Engineer: The target is a DUF2383 domain-containing protein from Pseudomonas, or possibly one domain of it.

Target sequence: MNDKTHTLNELIEITRDGERFYRHALGEVKSPELRQVFEEMAQVKNAVIQALAVKVAAGDEHPAQGGTLSGRLREAYADARAGLASDKDATYIVQLEATEDRILAAYEDALKEADADVQALLGIELPKIRACHARMSALKKSLA

The starting minibinder has 63 residues: MSEKRRRFLALILQAIRDYRERTRQAREFARNSGDPARTRRIFRRLRNYRRLILEYIREFRAQ

Co-folded model of the target and the binder:
């Protein structure tokens, strides 16, 4: 597996962590409006994953099929916090915003070291990641 | 011990067990594979996981 494929697969894995976390949280939160937001976020993550997977497959490599061990721990931590919190929905918003911070940082780091081919792909996909981050950052700020 | 502390402790203990098991598996892979680049990536991911465990301990203690 070459460095380009490794980079893209790491992005797929951390983005899949995000998609899975949103789908998990969607089943846990009480607000119907919040469930709609989380579903939309999961759909964006899935679309980005598919775009990256197409690029990996075009290079005759196998796209990553899973997430990370850290992603599973983040979900479990969020559930533990929500189970003892007075505001369950706020707990998931905070934890998902932190996940968006990590996802955005991973994409920005990958861009710093990307060749022209990966830069072009990330030029298309990174604005979607930035928008997800901005939306969740605004939602977290609204909790104050 | 409060229920919140018991649940957090159980989570952390499980995460530590997972970390130790995955580290044991990673060491076995490193002995058998002859692929030092993949070995470095596996251990980097384990260090990131350990860092997350420590972060959650700090967040819990700050409350």
């Amino acid at each position: 597996m070459n460095d380009k494929t490794h980079t893209l697969n790491e992005l797929i894995e951390i983005t899949r962590d995000g998609e899975r976390f949103y789908r998990h949280a969607l089943g846990e939160v009480k607000s119907p409006e919040l469930r709609q937001v989380f579903e939309e976020m999961a759909q964006v993550k899935n679309a980005v994953i598919q775009a990256l997977a197409v690029k990996v497959a075009a290079g005759d490599e196998h796209p990553a099929q899973g997430g990370t061990l850290s992603g599973r721990l983040r979900e479990a931590y969020a559930d533990a916090r929500a189970g003892l919190a007075s505001d369950k929905d706020a707990t998931y918003i905070v934890q998902l915003e932190a996940t968006e911070d990590r996802i955005l940082a991973a994409y920005e780091d990958a861009l710093k070291e990307a060749d022209a081919d990966v830069q072009a792909l990330l030029g298309i996909e990174l604005p979607k990641i930035r928008a997800c981050h901005a939306r969740m950052s605004a939602l977290k700020k609204s909790l104050a | 011990m409060s229920e919140k502390r018991r649940r957090f402790l159980a989570l952390i203990l499980q995460a530590i067990r997972d970390y130790r098991e995955r580290t044991r598996q990673a060491r076995e892979f490193a002995r058998n594979s002859g692929d030092p680049a993949r070995t470095r990536r596996i251990f980097r991911r384990l260090r990131n996981y350990r860092r997350l465990i420590l972060e959650y301990i700090r967040e819990f203690r700050a409350q």

How does it sit?

Analyst: All structures and binding outcomes here come from computational prediction, not measurement. The binder lays two helices against a helical face of the target. On its first helix, Lys4, Phe8, Leu11, Ala15 and Arg22 follow a mostly nonpolar strip running from target Leu84 past Tyr77 and Leu73 to Leu69.

On its second helix, Tyr49, Leu52 and Tyr56 gather around target Leu73, and Glu59 hydrogen-bonds to target Tyr77. Binder Arg41, Arg44 and Arg45 meet target His6, Glu10 and Glu13, respectively.

Engineer: What does Leu11Ile do in the binder's first helix?

Analyst: It ranks better and becomes the running best. Leucine touches target Leu73, Ala76 and Tyr77, whereas isoleucine keeps only Ala76, and binder Phe8 now reaches target Ala80. Branching closer to the backbone may let the helix settle differently, though the contacts alone do not explain the gain.

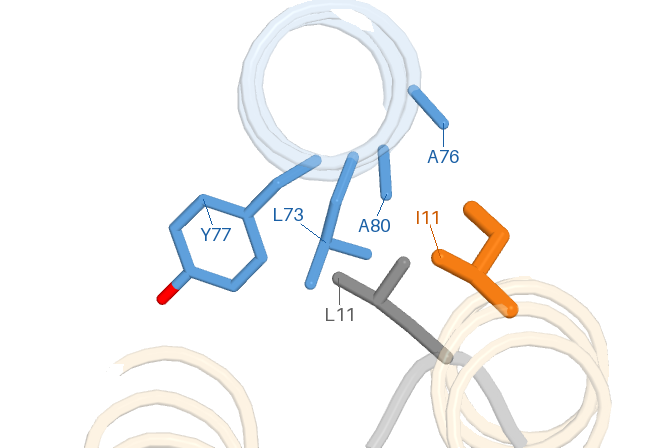
Leu11Ile beside target Leu73, Ala76, Tyr77 and Ala80, with the old side chain gray, the new one orange and target residues blue. Only one of the repeated predictions is pictured each time, with dashes for its possible hydrogen bonds; the text counts only contacts that most of the models share.

Engineer: What about Ile53Val, in the second helix?

Analyst: The variant ranks about the same, so Ile53 stays. Either side chain only grazes target Leu73, so removing one carbon probably changes little at the interface.

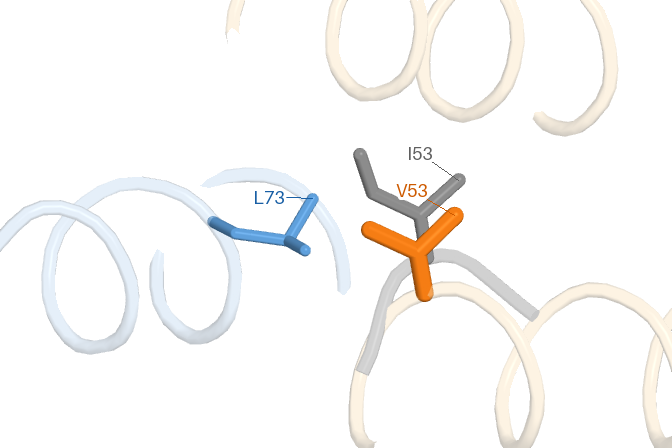
Ile53Val near target Leu73.

Engineer: And Arg45Lys, on the same helix?

Analyst: That scores above the running best and is carried forward. Both residues form a salt bridge with target Glu13, and binder Arg7 gains contact with target Ala80. Lysine's smaller charged tip may fit this acidic patch more easily, but the retained bridge offers no clear explanation.

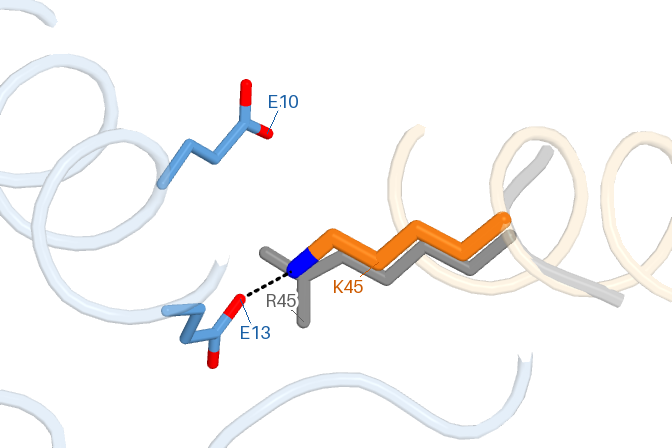
Arg45Lys with target Glu10 and Glu13.

Engineer: How does Ala37Gly fare, early in the second helix?

Analyst: It scores level with the running best and is not kept. Neither residue has a lasting contact with the target. Glycine generally makes a helix more flexible, but no cost shows here.

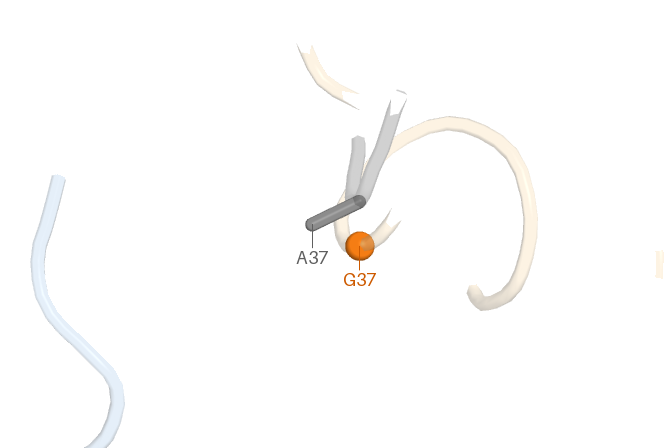
Ala37Gly, with no target residue close enough to draw.

Engineer: Suppose the replacement is Tyr49Phe.

Analyst: The ranking is essentially unchanged, and Tyr49 remains. Both rings lie against target Leu69, Ser70 and Leu73, which suggests the hydroxyl is dispensable. Elsewhere, binder Asp18 gains a salt bridge with target Arg72, while binder Glu59 loses its hydrogen bond to target Tyr77.

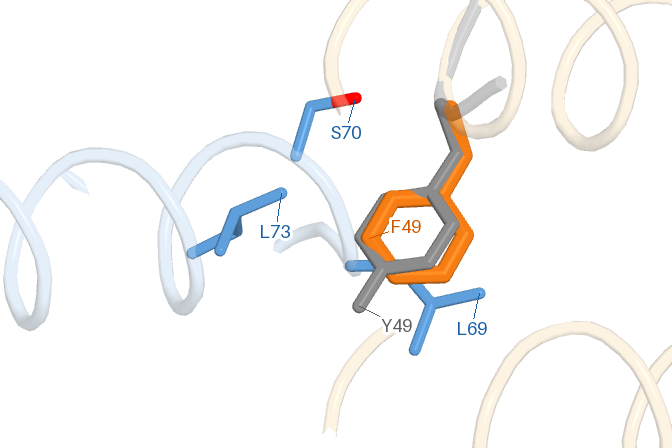
Tyr49Phe against target Leu69, Ser70 and Leu73.

Engineer: What happens one turn along, with Leu52Phe?

Analyst: It ranks far worse, so leucine stays. Phenylalanine keeps leucine's contacts with target Ser70, Leu73 and Arg74 and adds Arg102. On the binder's other helix, however, Arg7 loses target Ala80, and Phe8 loses target Arg81 and Leu84. The ring may be too bulky here for both helices to seat properly.

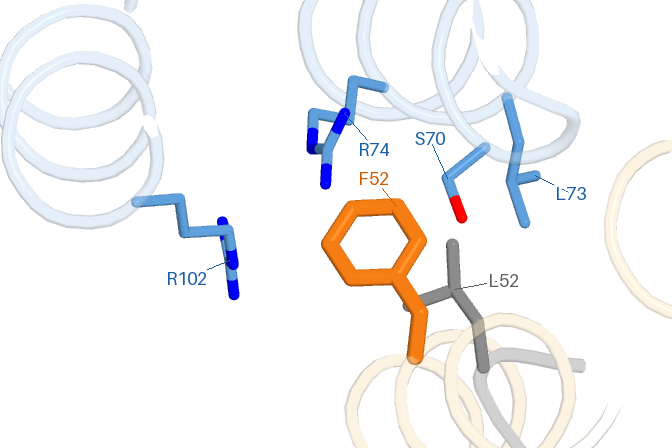
Leu52Phe among target Ser70, Leu73, Arg74 and Arg102.

Engineer: Take Arg7His, Lys45Glu and Leu52Glu together.

Analyst: This variant scores far below the running best and is dropped. Binder Arg7 touches target Asp79 and Ala80, while histidine merely brushes Ala80. Binder Glu45 reaches target Thr68 and the Leu69 backbone, but replaces the salt bridge to Glu13 with like charges side by side.

Binder Glu52 forms a salt bridge with target Arg74 at the expense of contact with Ser70 and Leu73. Binder Arg41 also loses its hydrogen bond to target His6. Repulsion and lost nonpolar contact are plausible causes, though no single replacement can be blamed.

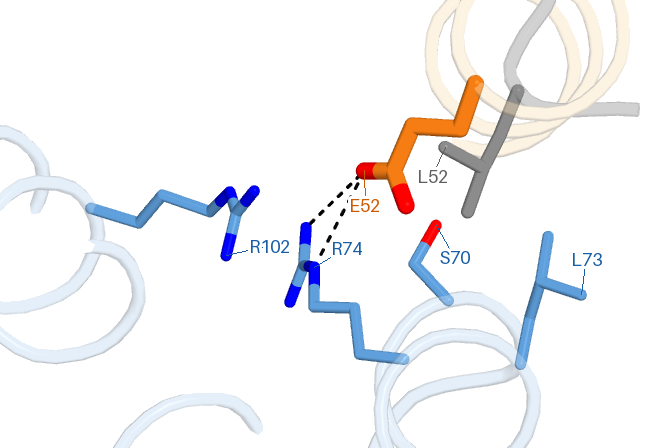
Leu52Glu with target Ser70, Leu73, Arg74 and Arg102.

Engineer: What of Glu59Asp, near the end of the second helix?

Analyst: It ranks neither higher nor lower, leaving Glu59 in place. Both acids hydrogen-bond to target Tyr77 and form a salt bridge with target Arg81, so either length seems adequate. Binder Gln63 gains a hydrogen bond to that arginine, while binder Arg7 loses target Ala80.

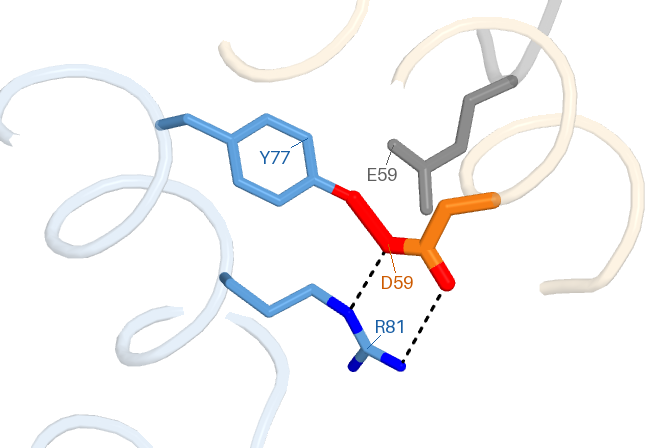
Glu59Asp beside target Tyr77 and Arg81.

Engineer: How do Lys4Phe, Phe8Leu and Ala37Gly perform as a set?

Analyst: They are predicted to stabilize the complex, and all three enter the running best. Binder Lys4 touches target Gly83 and Leu84, with a hydrogen bond to the Gly83 backbone. Phe4 instead covers target Tyr77, Ala80, Arg81 and Leu84, the patch previously occupied by binder Phe8. The smaller Leu8 retains only Tyr77.

In effect, the ring moves one helical turn, where it may fit better. Binder Gly37 makes no steady contact and was neutral alone, so the other two probably matter more, but their effects cannot be separated.

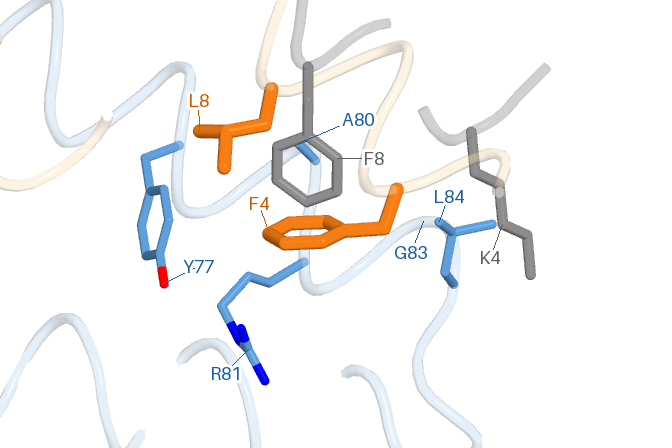
Lys4Phe and Phe8Leu with target Tyr77, Ala80, Arg81, Gly83 and Leu84.

Engineer: What comes of Glu3Phe, Phe4His and Glu59Arg?

Analyst: The variant is far inferior by the score and is set aside. Binder position 3 has no steady contact either way. His4 touches only target Asp79 and Ala80, giving up most of phenylalanine's patch. Binder Arg59 still touches target Tyr77, but loses the hydrogen bond to it and the salt bridge with Arg81.

The binder also shifts, taking its Ile11 off target Ala76 and its Ala15 off target Leu73. The more polar ring and the reversed charge could both contribute.

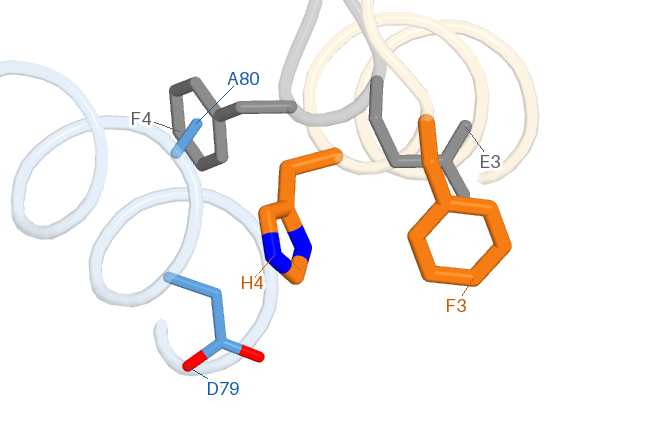
Phe4His and Glu3Phe near target Asp79 and Ala80, with the old binder laid onto the new pose.

Engineer: And Phe4Trp with Arg41Asn and Ile53Tyr?

Analyst: They roughly tie with the running best, and none is adopted. Binder Trp4 covers the same target patch as phenylalanine, Asn41 preserves arginine's hydrogen bond to target His6, and Tyr53 skims target Leu73 as isoleucine does. Each seems able to fill its predecessor's role, although opposing effects could cancel.

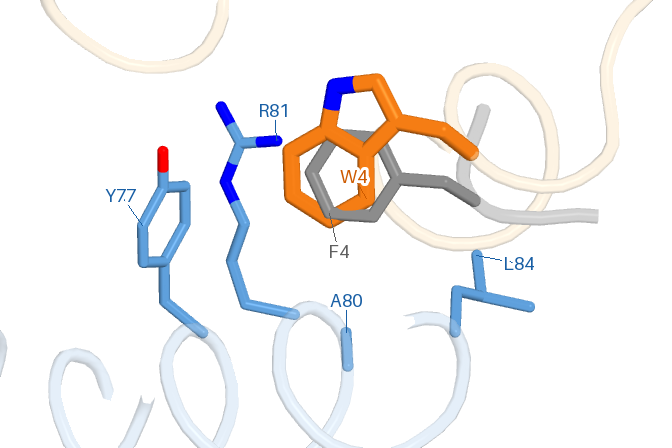
Phe4Trp against target Tyr77, Ala80, Arg81 and Leu84.

Engineer: Consider Phe4Asn, Leu8Met and Arg41Gln.

Analyst: This set ranks lower and is not retained. Binder Asn4 leaves most of the ring's patch and sits at target Gly83 and Leu84, hydrogen-bonding to the Gly83 backbone. Met8 extends beyond target Tyr77 to Ala80 and Leu84, partly filling the vacancy. Binder Gln41 touches target His6 without the hydrogen bond. A flexible methionine may not make up for losing both the ring and that bond.

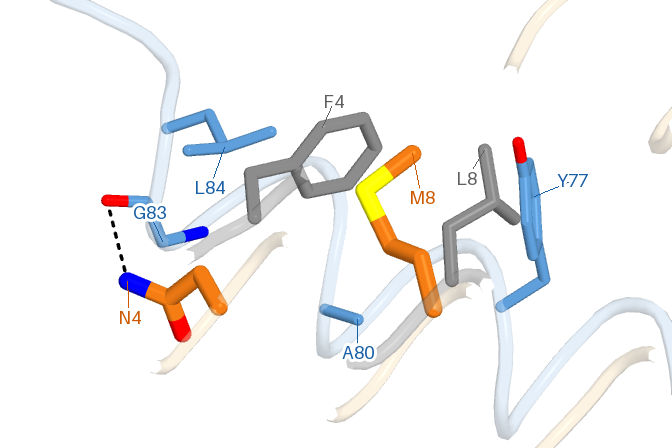
Phe4Asn and Leu8Met with target Tyr77, Ala80, Gly83 and Leu84, with the old binder laid onto the new pose.

Engineer: Where do Leu8Val, Arg41Gln and Tyr56Glu land?

Analyst: They score far below the running best, which stands. The prediction finds no reliable placement for this binder, so its contacts cannot be read. In the running best, Leu8 touches target Tyr77, Arg41 bonds to target His6, and Tyr56 lies across target Leu73 and Tyr77. Putting a charge on that nonpolar surface is a plausible problem, but the other replacements may share responsibility.

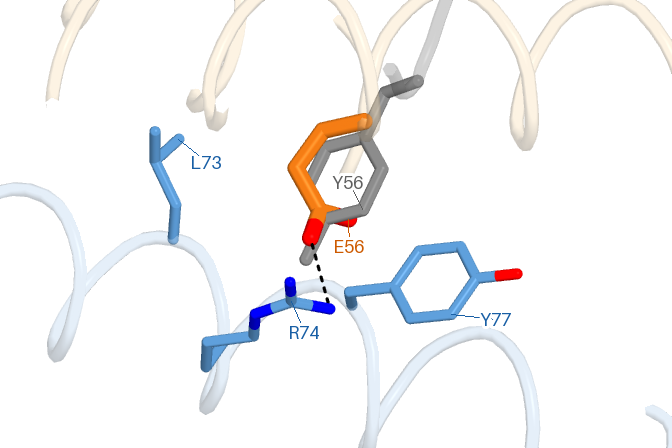
Tyr56Glu with target Leu73, Arg74 and Tyr77.

Engineer: What about Phe4Glu, Arg22Phe and Tyr56Ala?

Analyst: The variant ranks about level and is not taken forward. It adopts a different pose, however. Binder Glu4 has no stable contact, while Phe22, in place of an arginine beside target Leu69 and Arg72, takes over target Tyr77, Ala80, Arg81 and Leu84. Binder Ala56 meets target Leu69 rather than Leu73 and Tyr77.

The patch once held by Phe4 again receives an aromatic ring, suggesting that it favors one. The tie says little about these replacements in the original pose.

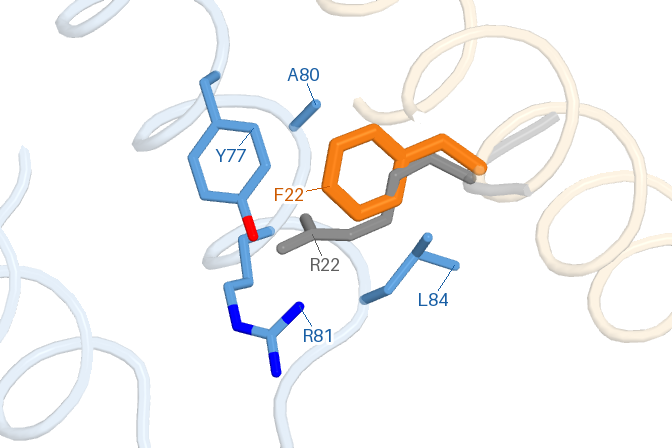
Arg22Phe at target Tyr77, Ala80, Arg81 and Leu84, with the old binder laid onto the new pose.

Engineer: How about Phe4Ile, Arg44Lys and Glu59Asp?

Analyst: Together they are predicted to destabilize the complex, so they are left out. Binder Ile4 reaches only target Gly83 and Leu84, although Leu8 spreads onto target Ala80 and Arg81. Binder Lys44 loses arginine's salt bridge with target Glu10. Asp59 keeps the bonds to target Tyr77 and Arg81 and was neutral alone in an earlier design, so the missing ring or lost bridge is the likelier cause.

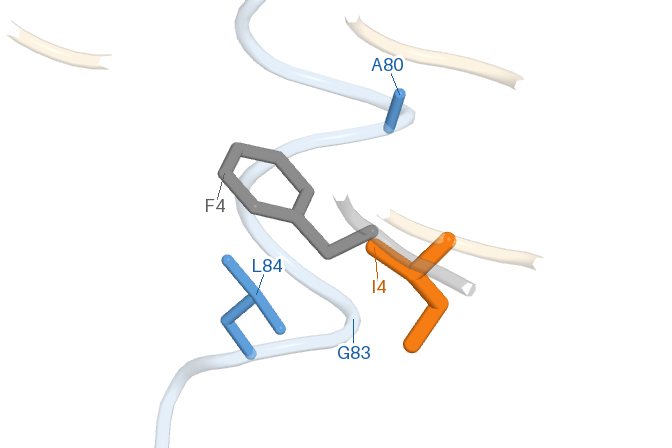
Phe4Ile near target Ala80, Gly83 and Leu84, with the old binder laid onto the new pose.

Engineer: What does Tyr56Ala do by itself?

Analyst: It ranks worse, and tyrosine stays. The ring rests on target Leu73 and Tyr77, whereas alanine holds no steady contact. Because this replacement is isolated, it supports a role for a large side chain here in this pose.

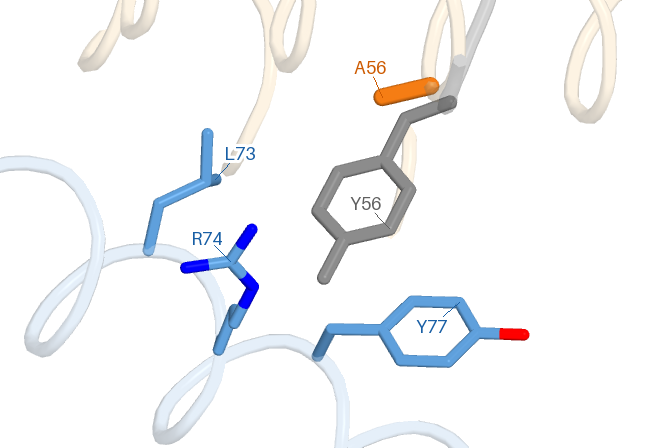
Tyr56Ala with target Leu73, Arg74 and Tyr77.

Engineer: Which design is best overall?

Analyst: The one carrying Lys4Phe, Phe8Leu, Leu11Ile, Ala37Gly and Arg45Lys. It ranks far better than the start, and its interface is predicted with confidence.

Final sequence: MSEFRRRLLAIILQAIRDYRERTRQAREFARNSGDPGRTRRIFRKLRNYRRLILEYIREFRAQ

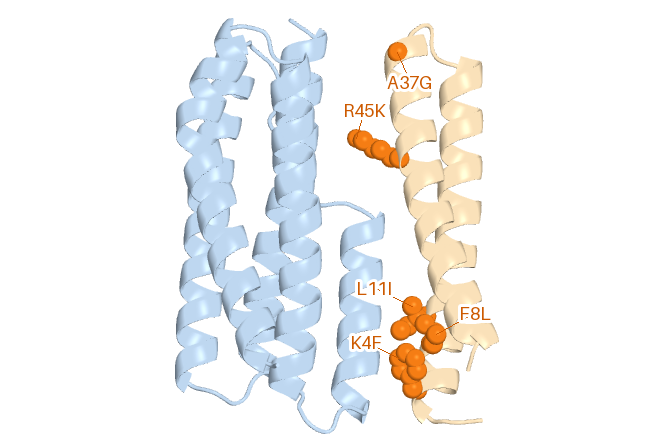
The final complex, with the target pale blue, the binder pale orange and side chains differing from the start as orange spheres.

Engineer: So what does this target want from a binder?

Analyst: The predictions favor an aromatic ring on target Tyr77, Ala80, Arg81 and Leu84, best supplied here by phenylalanine or tryptophan at binder position 4, with Leu8 and Ile11 alongside. Around target Leu73, they favor tyrosine or phenylalanine at binder position 49, leucine at 52 and tyrosine at 56.

At the edges, the favored designs pair binder Arg44 and Lys45 with target Glu10 and Glu13, offer target His6 a hydrogen bond from position 41, and place an acid at 59 for target Tyr77 and Arg81. Binder positions 37 and 53 appear tolerant.

The clearest things to avoid are phenylalanine at binder position 52 and alanine at 56 in this pose. Less certainly, since the evidence comes from combined replacements, the predictions disfavor acids at 45, 52 or 56, a positive charge at 59, and leaving the patch by target Tyr77 without a large nonpolar ring.